# An antibody Fv against a Bacteroidales PIN family toxin

The target was the PIN family toxin component of a toxin-antitoxin system from Bacteroidales, or possibly one domain of it.

Target sequence: MKVFLDTNVLVDYLNKREPFFEDAASIIGICLSGQVKGVLSALSVVNAAYIMRKAYTKDSLMAKMEWLATAFEISPINRQTIHDALTSRAADFEDAVQCFSAVQSRSDLILTRDKSGFNGLVLPVMTPAEFLARCAE

Starting Fv, numbered sequentially along each chain: VH: QVQLQESGPGLVKPSQTLSLTCSFSGFSESDSNYVDGWIRQPSGKGLEWLAHIYPFGSTDYNPSLKSRLTISKDTSKNQVSLKITSVTAADTAVYFCARDKIKKPENNSWGQGTLVTVSS VL: DIQMTQSTSSLSASVGDRVTITCRASQSTRINVNWYQQKPGKAVKLLIYWASRLASGVPSRFSGSGSGTDYTLTISSLQQEDFATYFCQQLFFFTPTFGQGTKLEIK

Predicted starting complex, target first:
Amino acid sequence: MKVFLDTNVLVDYLNKREPFFEDAASIIGICLSGQVKGVLSALSVVNAAYIMRKAYTKDSLMAKMEWLATAFEISPINRQTIHDALTSRAADFEDAVQCFSAVQSRSDLILTRDKSGFNGLVLPVMTPAEFLARCAE
Amino acid sequence: QVQLQESGPGLVKPSQTLSLTCSFSGFSESDSNYVDGWIRQPSGKGLEWLAHIYPFGSTDYNPSLKSRLTISKDTSKNQVSLKITSVTAADTAVYFCARDKIKKPENNSWGQGTLVTVSS
Amino acid sequence: DIQMTQSTSSLSASVGDRVTITCRASQSTRINVNWYQQKPGKAVKLLIYWASRLASGVPSRFSGSGSGTDYTLTISSLQQEDFATYFCQQLFFFTPTFGQGTKLEIK
Repeated sequence: MKVFLDTNVLVDYLNKREPFFEDAASIIGICLSGQVKGVLSALSVVNAAYIMRKAYTKDSLMAKMEWLATAFEISPINRQTIHDALTSRAADFEDAVQCFSAVQSRSDLILTRDKSGFNGLVLPVMTPAEFLARCAE
Repeated sequence: QVQLQESGPGLVKPSQTLSLTCSFSGFSESDSNYVDGWIRQPSGKGLEWLAHIYPFGSTDYNPSLKSRLTISKDTSKNQVSLKITSVTAADTAVYFCARDKIKKPENNSWGQGTLVTVSS
Repeated sequence: DIQMTQSTSSLSASVGDRVTITCRASQSTRINVNWYQQKPGKAVKLLIYWASRLASGVPSRFSGSGSGTDYTLTISSLQQEDFATYFCQQLFFFTPTFGQGTKLEIK
């Protein structure tokens, strides 16, 4: 099973954003353990680097980006991704780009705190809390 | 199984640069997921992480020491090195190198450690 | 950052005893907790990774568990070679922090 993480789930972990940090940390841990295969878009890696740019030196930040690219599969953003996102007429363009990036990686599921930008697109969507509840069963 | 061996000077005078080398043996053709690093332990105290070096050459340092530390890799010699500038007695410790995997960490390995004493 | 606390600095036990060593994280780390064994003059040995999984070559008498912020290392039947210092470690963004260590001594 491949799960695609919305950028906000990754950032909740990296910035230790309460009340979301514990669920995000559990998702990251499940991906690192190999229980599921975790996927990040290339856009999420760039966004993480931008958000974290003042917390770390340039060298330390690059090491942390190397860790992300090693720990997760990185899904591409290319012409097809942009074309599919535009053609979908989605209300939230960035979420559509993430969705079609997830399709290109053959992800089975998108994990996000806010389903509204992904509803009506081509992949199933769960919150981190919903996913964790199903893993406990 | 990879084996790690630290080597260092044993004794260093204050204000000098401490240089350490970790040599790896036990070949692996898929080493792209390794992170190599240094940890130290002052006598009777806990472990203190110093530095990591990633496969593509990215480096990361303990923030409290970062201005004095340099980690480097020589892939042709299968070695990782650490330099600490401007040493004081507070840098007296056993120094360990370690090789960790980001995924499948079940085979994380440390060296035996090398004692470095900083004294006049 | 996330701090790891081992409130017990030393324990005394006899061969054959069941021993439990505890570690507390300042924030929930979920499964990003490792346990190490340290003996003087020897390489530090990984015992447990991701809170509960045995590292390669580690005897099955070692086990790890944890919930939220509280983590334990258990040795089910202590052997002579198990007298050592034990450290917990967590990783955040692959940056390690270590507990203070618990020395397990022969009674």

All structures and effects on binding were computed, not measured, and may be mistaken.

## The light chain loops and heavy CDR-H3

The first variant changed light phenylalanine 93 to leucine and light phenylalanine 94 to proline, and predicted affinity decreased sharply. In CDR-L3, Phe93 had grazed target Tyr13, while Phe94 had rested against target Trp67. The variant could not be placed reliably on the target. Losing the rings or constraining the loop with proline could each have been responsible. The starting design remained the incumbent, the best so far and the basis for the next variant.

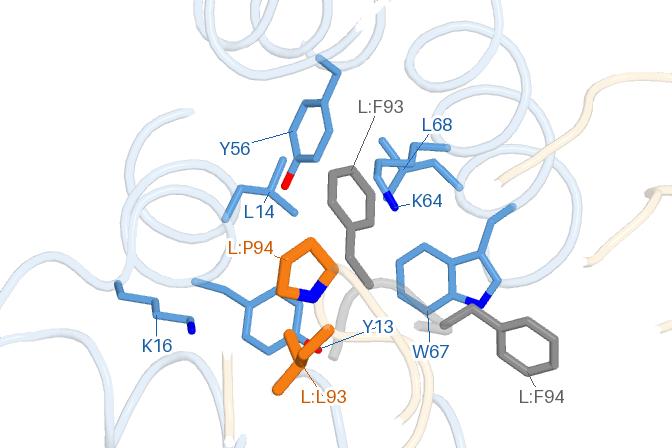
Light phenylalanine 93 to leucine and phenylalanine 94 to proline, overlaid on the earlier pose near target Tyr13 and Trp67, with old side chains gray, new ones orange and target residues blue. Only one of the repeated predictions is pictured each time, with dashes for its possible hydrogen bonds; the text follows the consensus of the predictions, so the two can differ.

Changing light asparagine 32 to tryptophan was computed to be strongly unfavorable. The small CDR-L1 amide had only brushed target Leu32. No dependable binding geometry emerged with the much larger indole, so the contacts offered no explanation, and the edit was dropped.

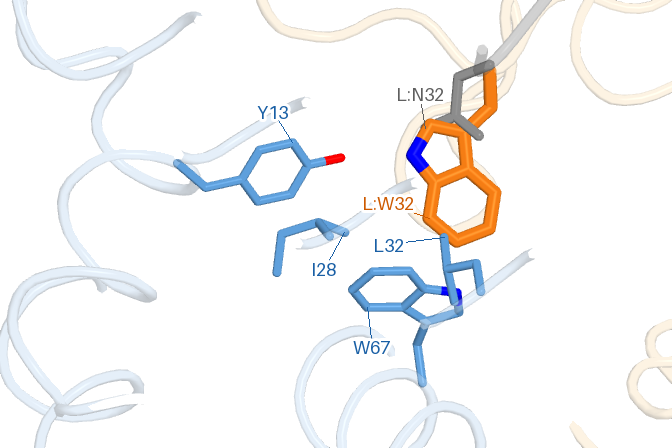
Light asparagine 32 to tryptophan, overlaid on the earlier pose beside target Tyr13, Ile28, Leu32 and Trp67.

Heavy lysine 103 to leucine also brought a large decrease in predicted affinity. This CDR-H3 lysine had lain against target Ala71, and with leucine the placement of the Fv became uncertain. Although leucine seems a natural partner for alanine, the site may have depended on lysine's reach, flexibility or charge.

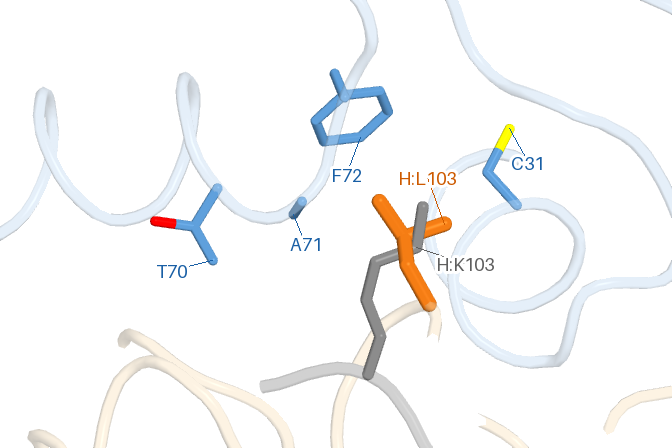
Heavy lysine 103 to leucine, with target Cys31, Thr70, Ala71 and Phe72.

## The heavy chain loops and light CDR-L3

Heavy tyrosine 54 to valine, paired with light phenylalanine 93 to aspartate, was computed to be highly unfavorable. Tyr54 in CDR-H2 had covered Ala63, Glu66 and Trp67 on a target helix, and light Phe93 had just reached target Tyr13. The variant had no trustworthy bound structure. Both edits removed aromatic surface, and their costs could not be separated.

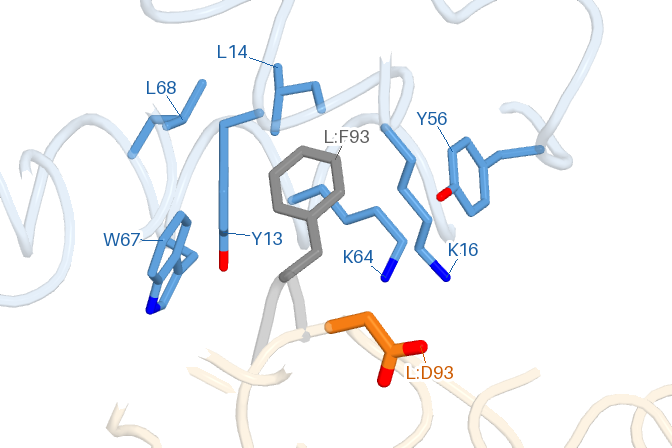
Light phenylalanine 93 to aspartate, overlaid on the earlier pose near target Tyr13, Leu14 and Lys16.

With heavy phenylalanine 56 to leucine and light phenylalanine 92 to leucine, predicted affinity increased. Heavy Leu56 kept the packing and backbone hydrogen bond that phenylalanine had made with target Glu66. Light Leu92 still leaned on target Tyr13, but added a backbone hydrogen bond to it and a contact with target Ala25. The smaller hydrophobic side chains may have let the loops settle better, though this variant could not apportion the credit. Both edits were carried into the new incumbent.

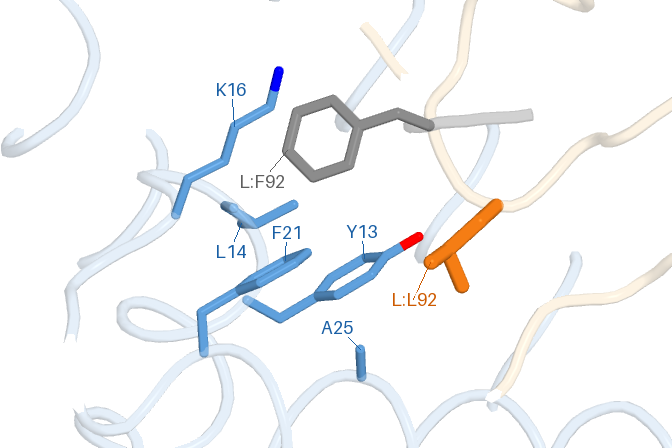
Light phenylalanine 92 to leucine, with target Tyr13, Phe21 and Ala25.

Predicted affinity decreased steeply on changing heavy tyrosine 54 to arginine. Tyrosine had spanned target Ala63, Glu66 and Trp67, whereas the arginine variant found no clear position on the target. A nearby glutamate can make a positive charge look attractive, but this patch probably suited a flat, fairly rigid ring better.

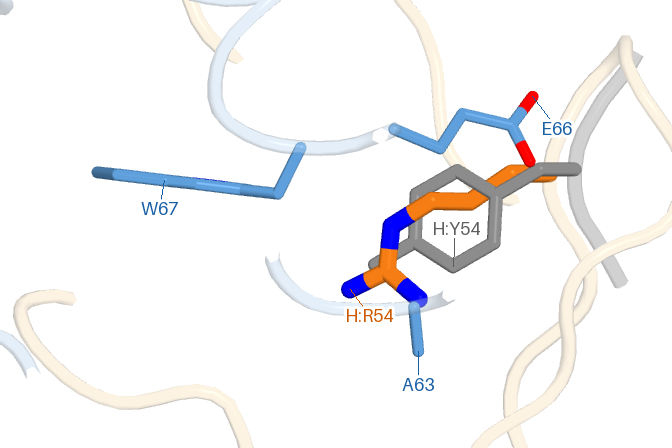
Heavy tyrosine 54 to arginine, with target Ala63, Glu66 and Trp67.

The combination of heavy asparagine 33 to leucine and heavy lysine 103 to methionine was computed to be very unfavorable. Position 33 in CDR-H1 touched target Thr70 before and after, and position 103 likewise stayed against target Ala71, so the contacts did not explain the loss. Both replacements of heavy Lys103 had removed its charge, a possible common cause, although here the second edit clouded that inference.

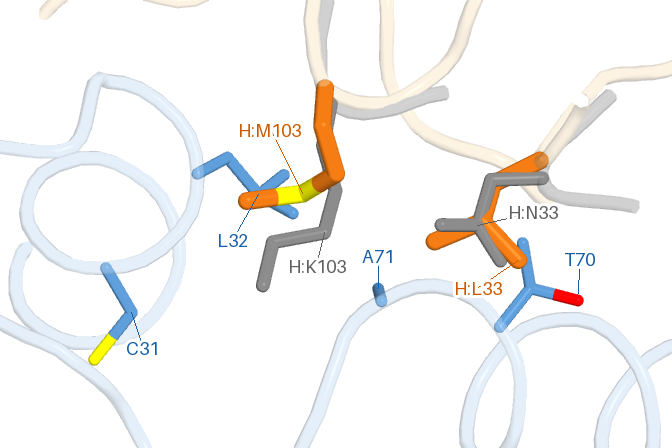
Heavy lysine 103 to methionine and asparagine 33 to leucine, with target Cys31, Leu32, Thr70 and Ala71.

## The light chain against the target's N-terminal helices

Light asparagine 32 to tryptophan was tried again, now on the incumbent with two new leucines, and predicted affinity increased greatly. Asparagine had made no persistent target contact in this design. The indole lay across target Ala25, Ile28, Gly29 and Leu32, a helical face where small residues plausibly left room for a broad ring beside larger hydrophobic ones.

Elsewhere, heavy Lys104 gained a backbone-to-backbone hydrogen bond with target Leu32 and a contact with target Gly34, and light Arg30 shifted its packing from target Ser26 to Glu22. Heavy Asn33 left target Thr70, and light Trp50 left target Ser33. This variant became the incumbent. The same edit had now given opposite outcomes, suggesting that one or both leucines helped the interface accommodate tryptophan.

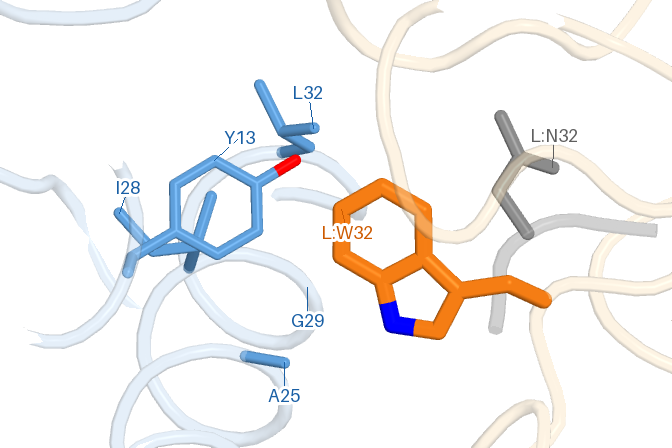
Light asparagine 32 to tryptophan, with target Ala25, Ile28, Gly29 and Leu32.

Light phenylalanine 93 to tyrosine left predicted affinity essentially unchanged. Both rings nestled among target Tyr13, Leu14, Lys16 and Phe21. Tyrosine added hydrogen bonds to target Tyr56 and the backbone of target Leu14, while light Trp50 regained target Ser33. The new bonds may only have repaid the cost of taking the hydroxyl out of water. The incumbent kept phenylalanine.

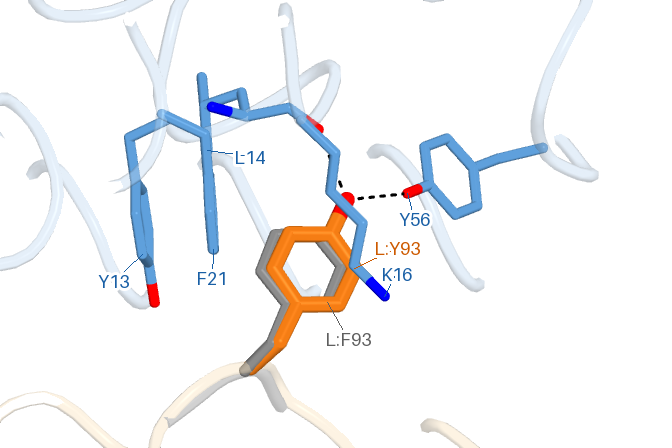
Light phenylalanine 93 to tyrosine, with target Tyr13, Leu14, Lys16, Phe21 and Tyr56.

## Heavy CDR-H2 and the light chain loops

A large decrease in predicted affinity followed heavy serine 58 to histidine together with light leucine 92 to tyrosine. Serine had fitted against target Ala63 and Glu66. Histidine touched target Met62 and Ala63 and still hydrogen bonded to Glu66, but lost the packing and backbone hydrogen bond there.

Light Leu92 had contacted target Phe21 and made a backbone hydrogen bond to target Tyr13. Tyrosine lay against target Tyr13, Lys16 and Phe21 and bonded to the backbones of Tyr13 and Leu14. Meanwhile, heavy Asp60, heavy Lys104 and light Phe93 lost their packing with target Ala63, Gly34 and Tyr13, respectively. Either larger side chain may have displaced its neighbours, and neither was kept.

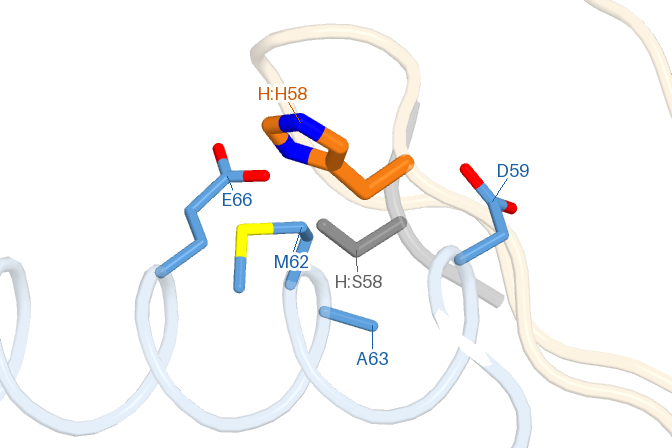
Heavy serine 58 to histidine, with target Asp59, Met62, Ala63 and Glu66.

Heavy tyrosine 54 to glutamine with light arginine 53 to lysine was computed to be strongly unfavorable. Glutamine still reached target Ala63, Glu66 and Trp67, while lysine in CDR-L2 gave up arginine's faint contacts with target Ser33 and Gln35. Packing returned at target Thr70, Ser26 and Ser33, but heavy Lys104 lost its hold on target Leu32 and Gly34, and heavy Asp60 left target Ala63. An amide may have been a poor substitute for a ring even with the same neighbours, although the light chain edit could also have contributed.

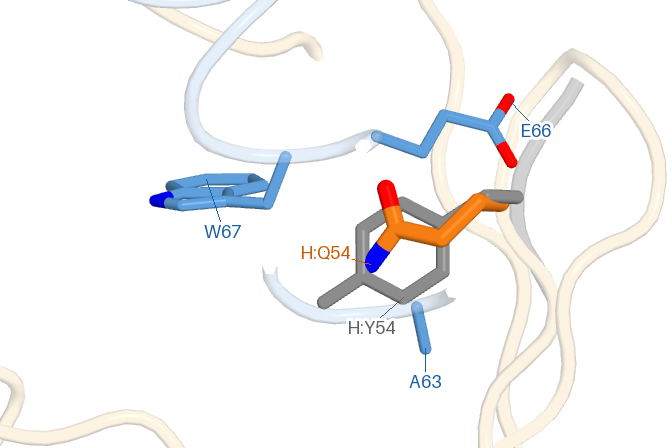
Heavy tyrosine 54 to glutamine, with target Ala63, Glu66 and Trp67.

Predicted affinity decreased with heavy proline 55 to glutamate and light serine 28 to threonine. Both original residues had been marginal contacts, with target Glu66 and Glu22 respectively. Heavy Glu55 now made a backbone hydrogen bond to the former, and light Thr28 pressed against the latter. Contacts also formed at target Thr70 and Ser33, but heavy Lys104 lost target Leu32 and Gly34, and light Trp50 lost target Gly29. Those losses, a looser CDR-H2 or repulsion between glutamates could have outweighed the local gains.

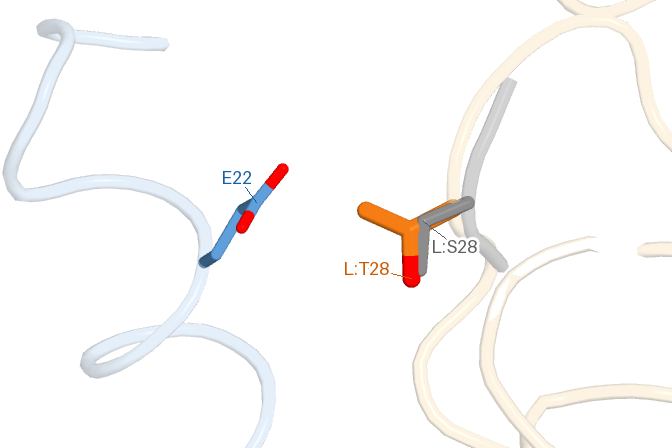
Light serine 28 to threonine, with target Glu22.

Pairing heavy tyrosine 54 to lysine with light arginine 53 to lysine decreased predicted affinity substantially. The tyrosine had sat on target Ala63, Glu66 and Trp67, and the arginine had skimmed target Ser33 and Gln35. The new complex was too uncertain to assign contacts. The outcome fitted a preference for a ring at heavy position 54, without isolating it.

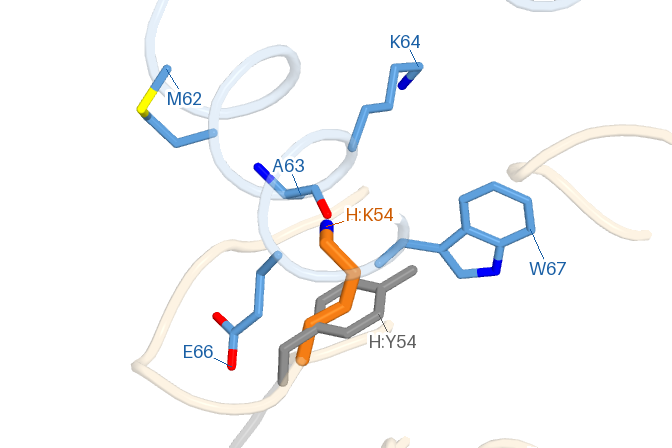
Heavy tyrosine 54 to lysine, overlaid on the earlier pose near target Ala63, Lys64, Glu66 and Trp67.

Heavy aspartate 60 to glutamate was computed to be roughly neutral. Either acid formed a salt bridge with target Lys64, hydrogen bonded to target Ser60 and rested against Ser60 and Ala63. Light Phe93 also gained a contact with target Lys64. The site apparently tolerated an extra methylene with the carboxylate preserved, and the incumbent retained aspartate.

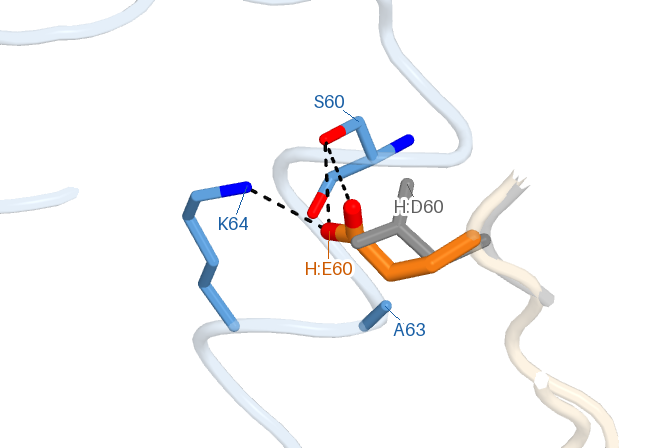
Heavy aspartate 60 to glutamate, with target Ser60, Ala63 and Lys64.

Reverting heavy leucine 56 to phenylalanine decreased predicted affinity sharply. Both residues made the same packing contact and backbone hydrogen bond with target Glu66, so the visible differences lay elsewhere. Heavy Lys104 lost target Leu32 and Gly34, and light Trp50 lost target Gly29, while contacts appeared at target Thr70 and Ser33. This single edit isolated the value of leucine in the incumbent, and suggested that the bulkier ring shifted how the whole Fv sat.

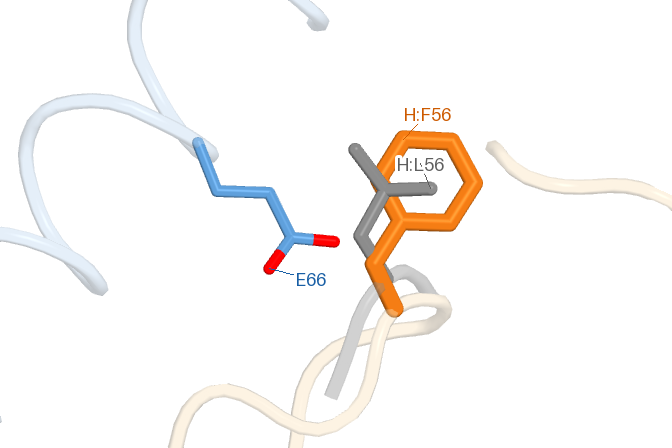
Heavy leucine 56 to phenylalanine, with target Glu66.

Light phenylalanine 94 to leucine was computed to be unfavorable. The ring had bridged two parts of the target, Tyr13 and Leu14 on one side and Lys64 and Trp67 on the other. Leucine kept only the Lys64 and Trp67 side, probably because it was too small to span the gap. Heavy Lys104 also lost target Gly34, and light Trp50 lost target Gly29. The incumbent stood.

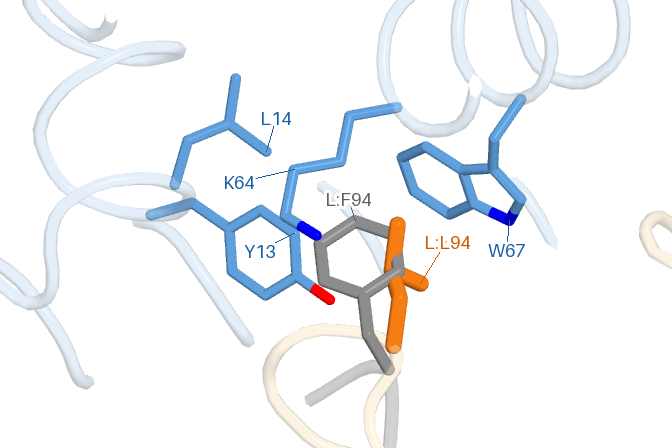
Light phenylalanine 94 to leucine, with target Tyr13, Leu14, Lys64 and Trp67.

## The whole interface

The best design overall carried heavy phenylalanine 56 to leucine, light phenylalanine 92 to leucine and light asparagine 32 to tryptophan. Its predicted affinity was far above that of the start, and its interface was modelled with confidence.

Final sequence: VH: QVQLQESGPGLVKPSQTLSLTCSFSGFSESDSNYVDGWIRQPSGKGLEWLAHIYPLGSTDYNPSLKSRLTISKDTSKNQVSLKITSVTAADTAVYFCARDKIKKPENNSWGQGTLVTVSS VL: DIQMTQSTSSLSASVGDRVTITCRASQSTRIWVNWYQQKPGKAVKLLIYWASRLASGVPSRFSGSGSGTDYTLTISSLQQEDFATYFCQQLLFFTPTFGQGTKLEIK

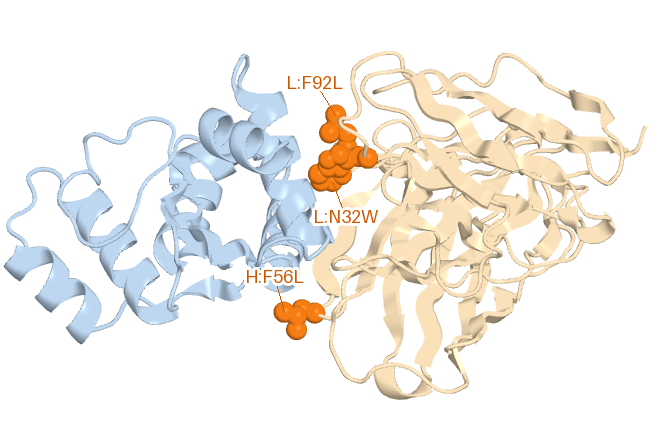
The final complex, with the target pale blue, the binder pale orange, and the side chains of heavy Leu56, light Trp32 and light Leu92 as orange spheres.

On the light chain, the predictions favored broad aromatic side chains. Trp32 and Trp50 covered the target helix around Gly29 and Leu32, Phe94 bridged target Tyr13 and Trp67, and either phenylalanine or tyrosine served at position 93. Trp32 helped only once heavy Leu56 and light Leu92 were present, though light Leu92 was never tested alone.

On the heavy chain, they favored Tyr54 over target Ala63, Glu66 and Trp67, leucine at position 56, probably a small polar residue at 58, and an acid at 60 facing target Lys64. In CDR-H3, Ile102 and Lys103 lay against target Ala71, while the backbone of Lys104 bonded to target Leu32.

The predictions argued against replacing the rings at heavy 54 or light 94, restoring phenylalanine at heavy 56, making heavy 103 hydrophobic, or enlarging heavy 58 and light 92 together. Extra hydrogen bonds did not by themselves raise predicted affinity, and local gains counted for little when contacts were lost across the interface at target Gly29, Leu32 and Gly34.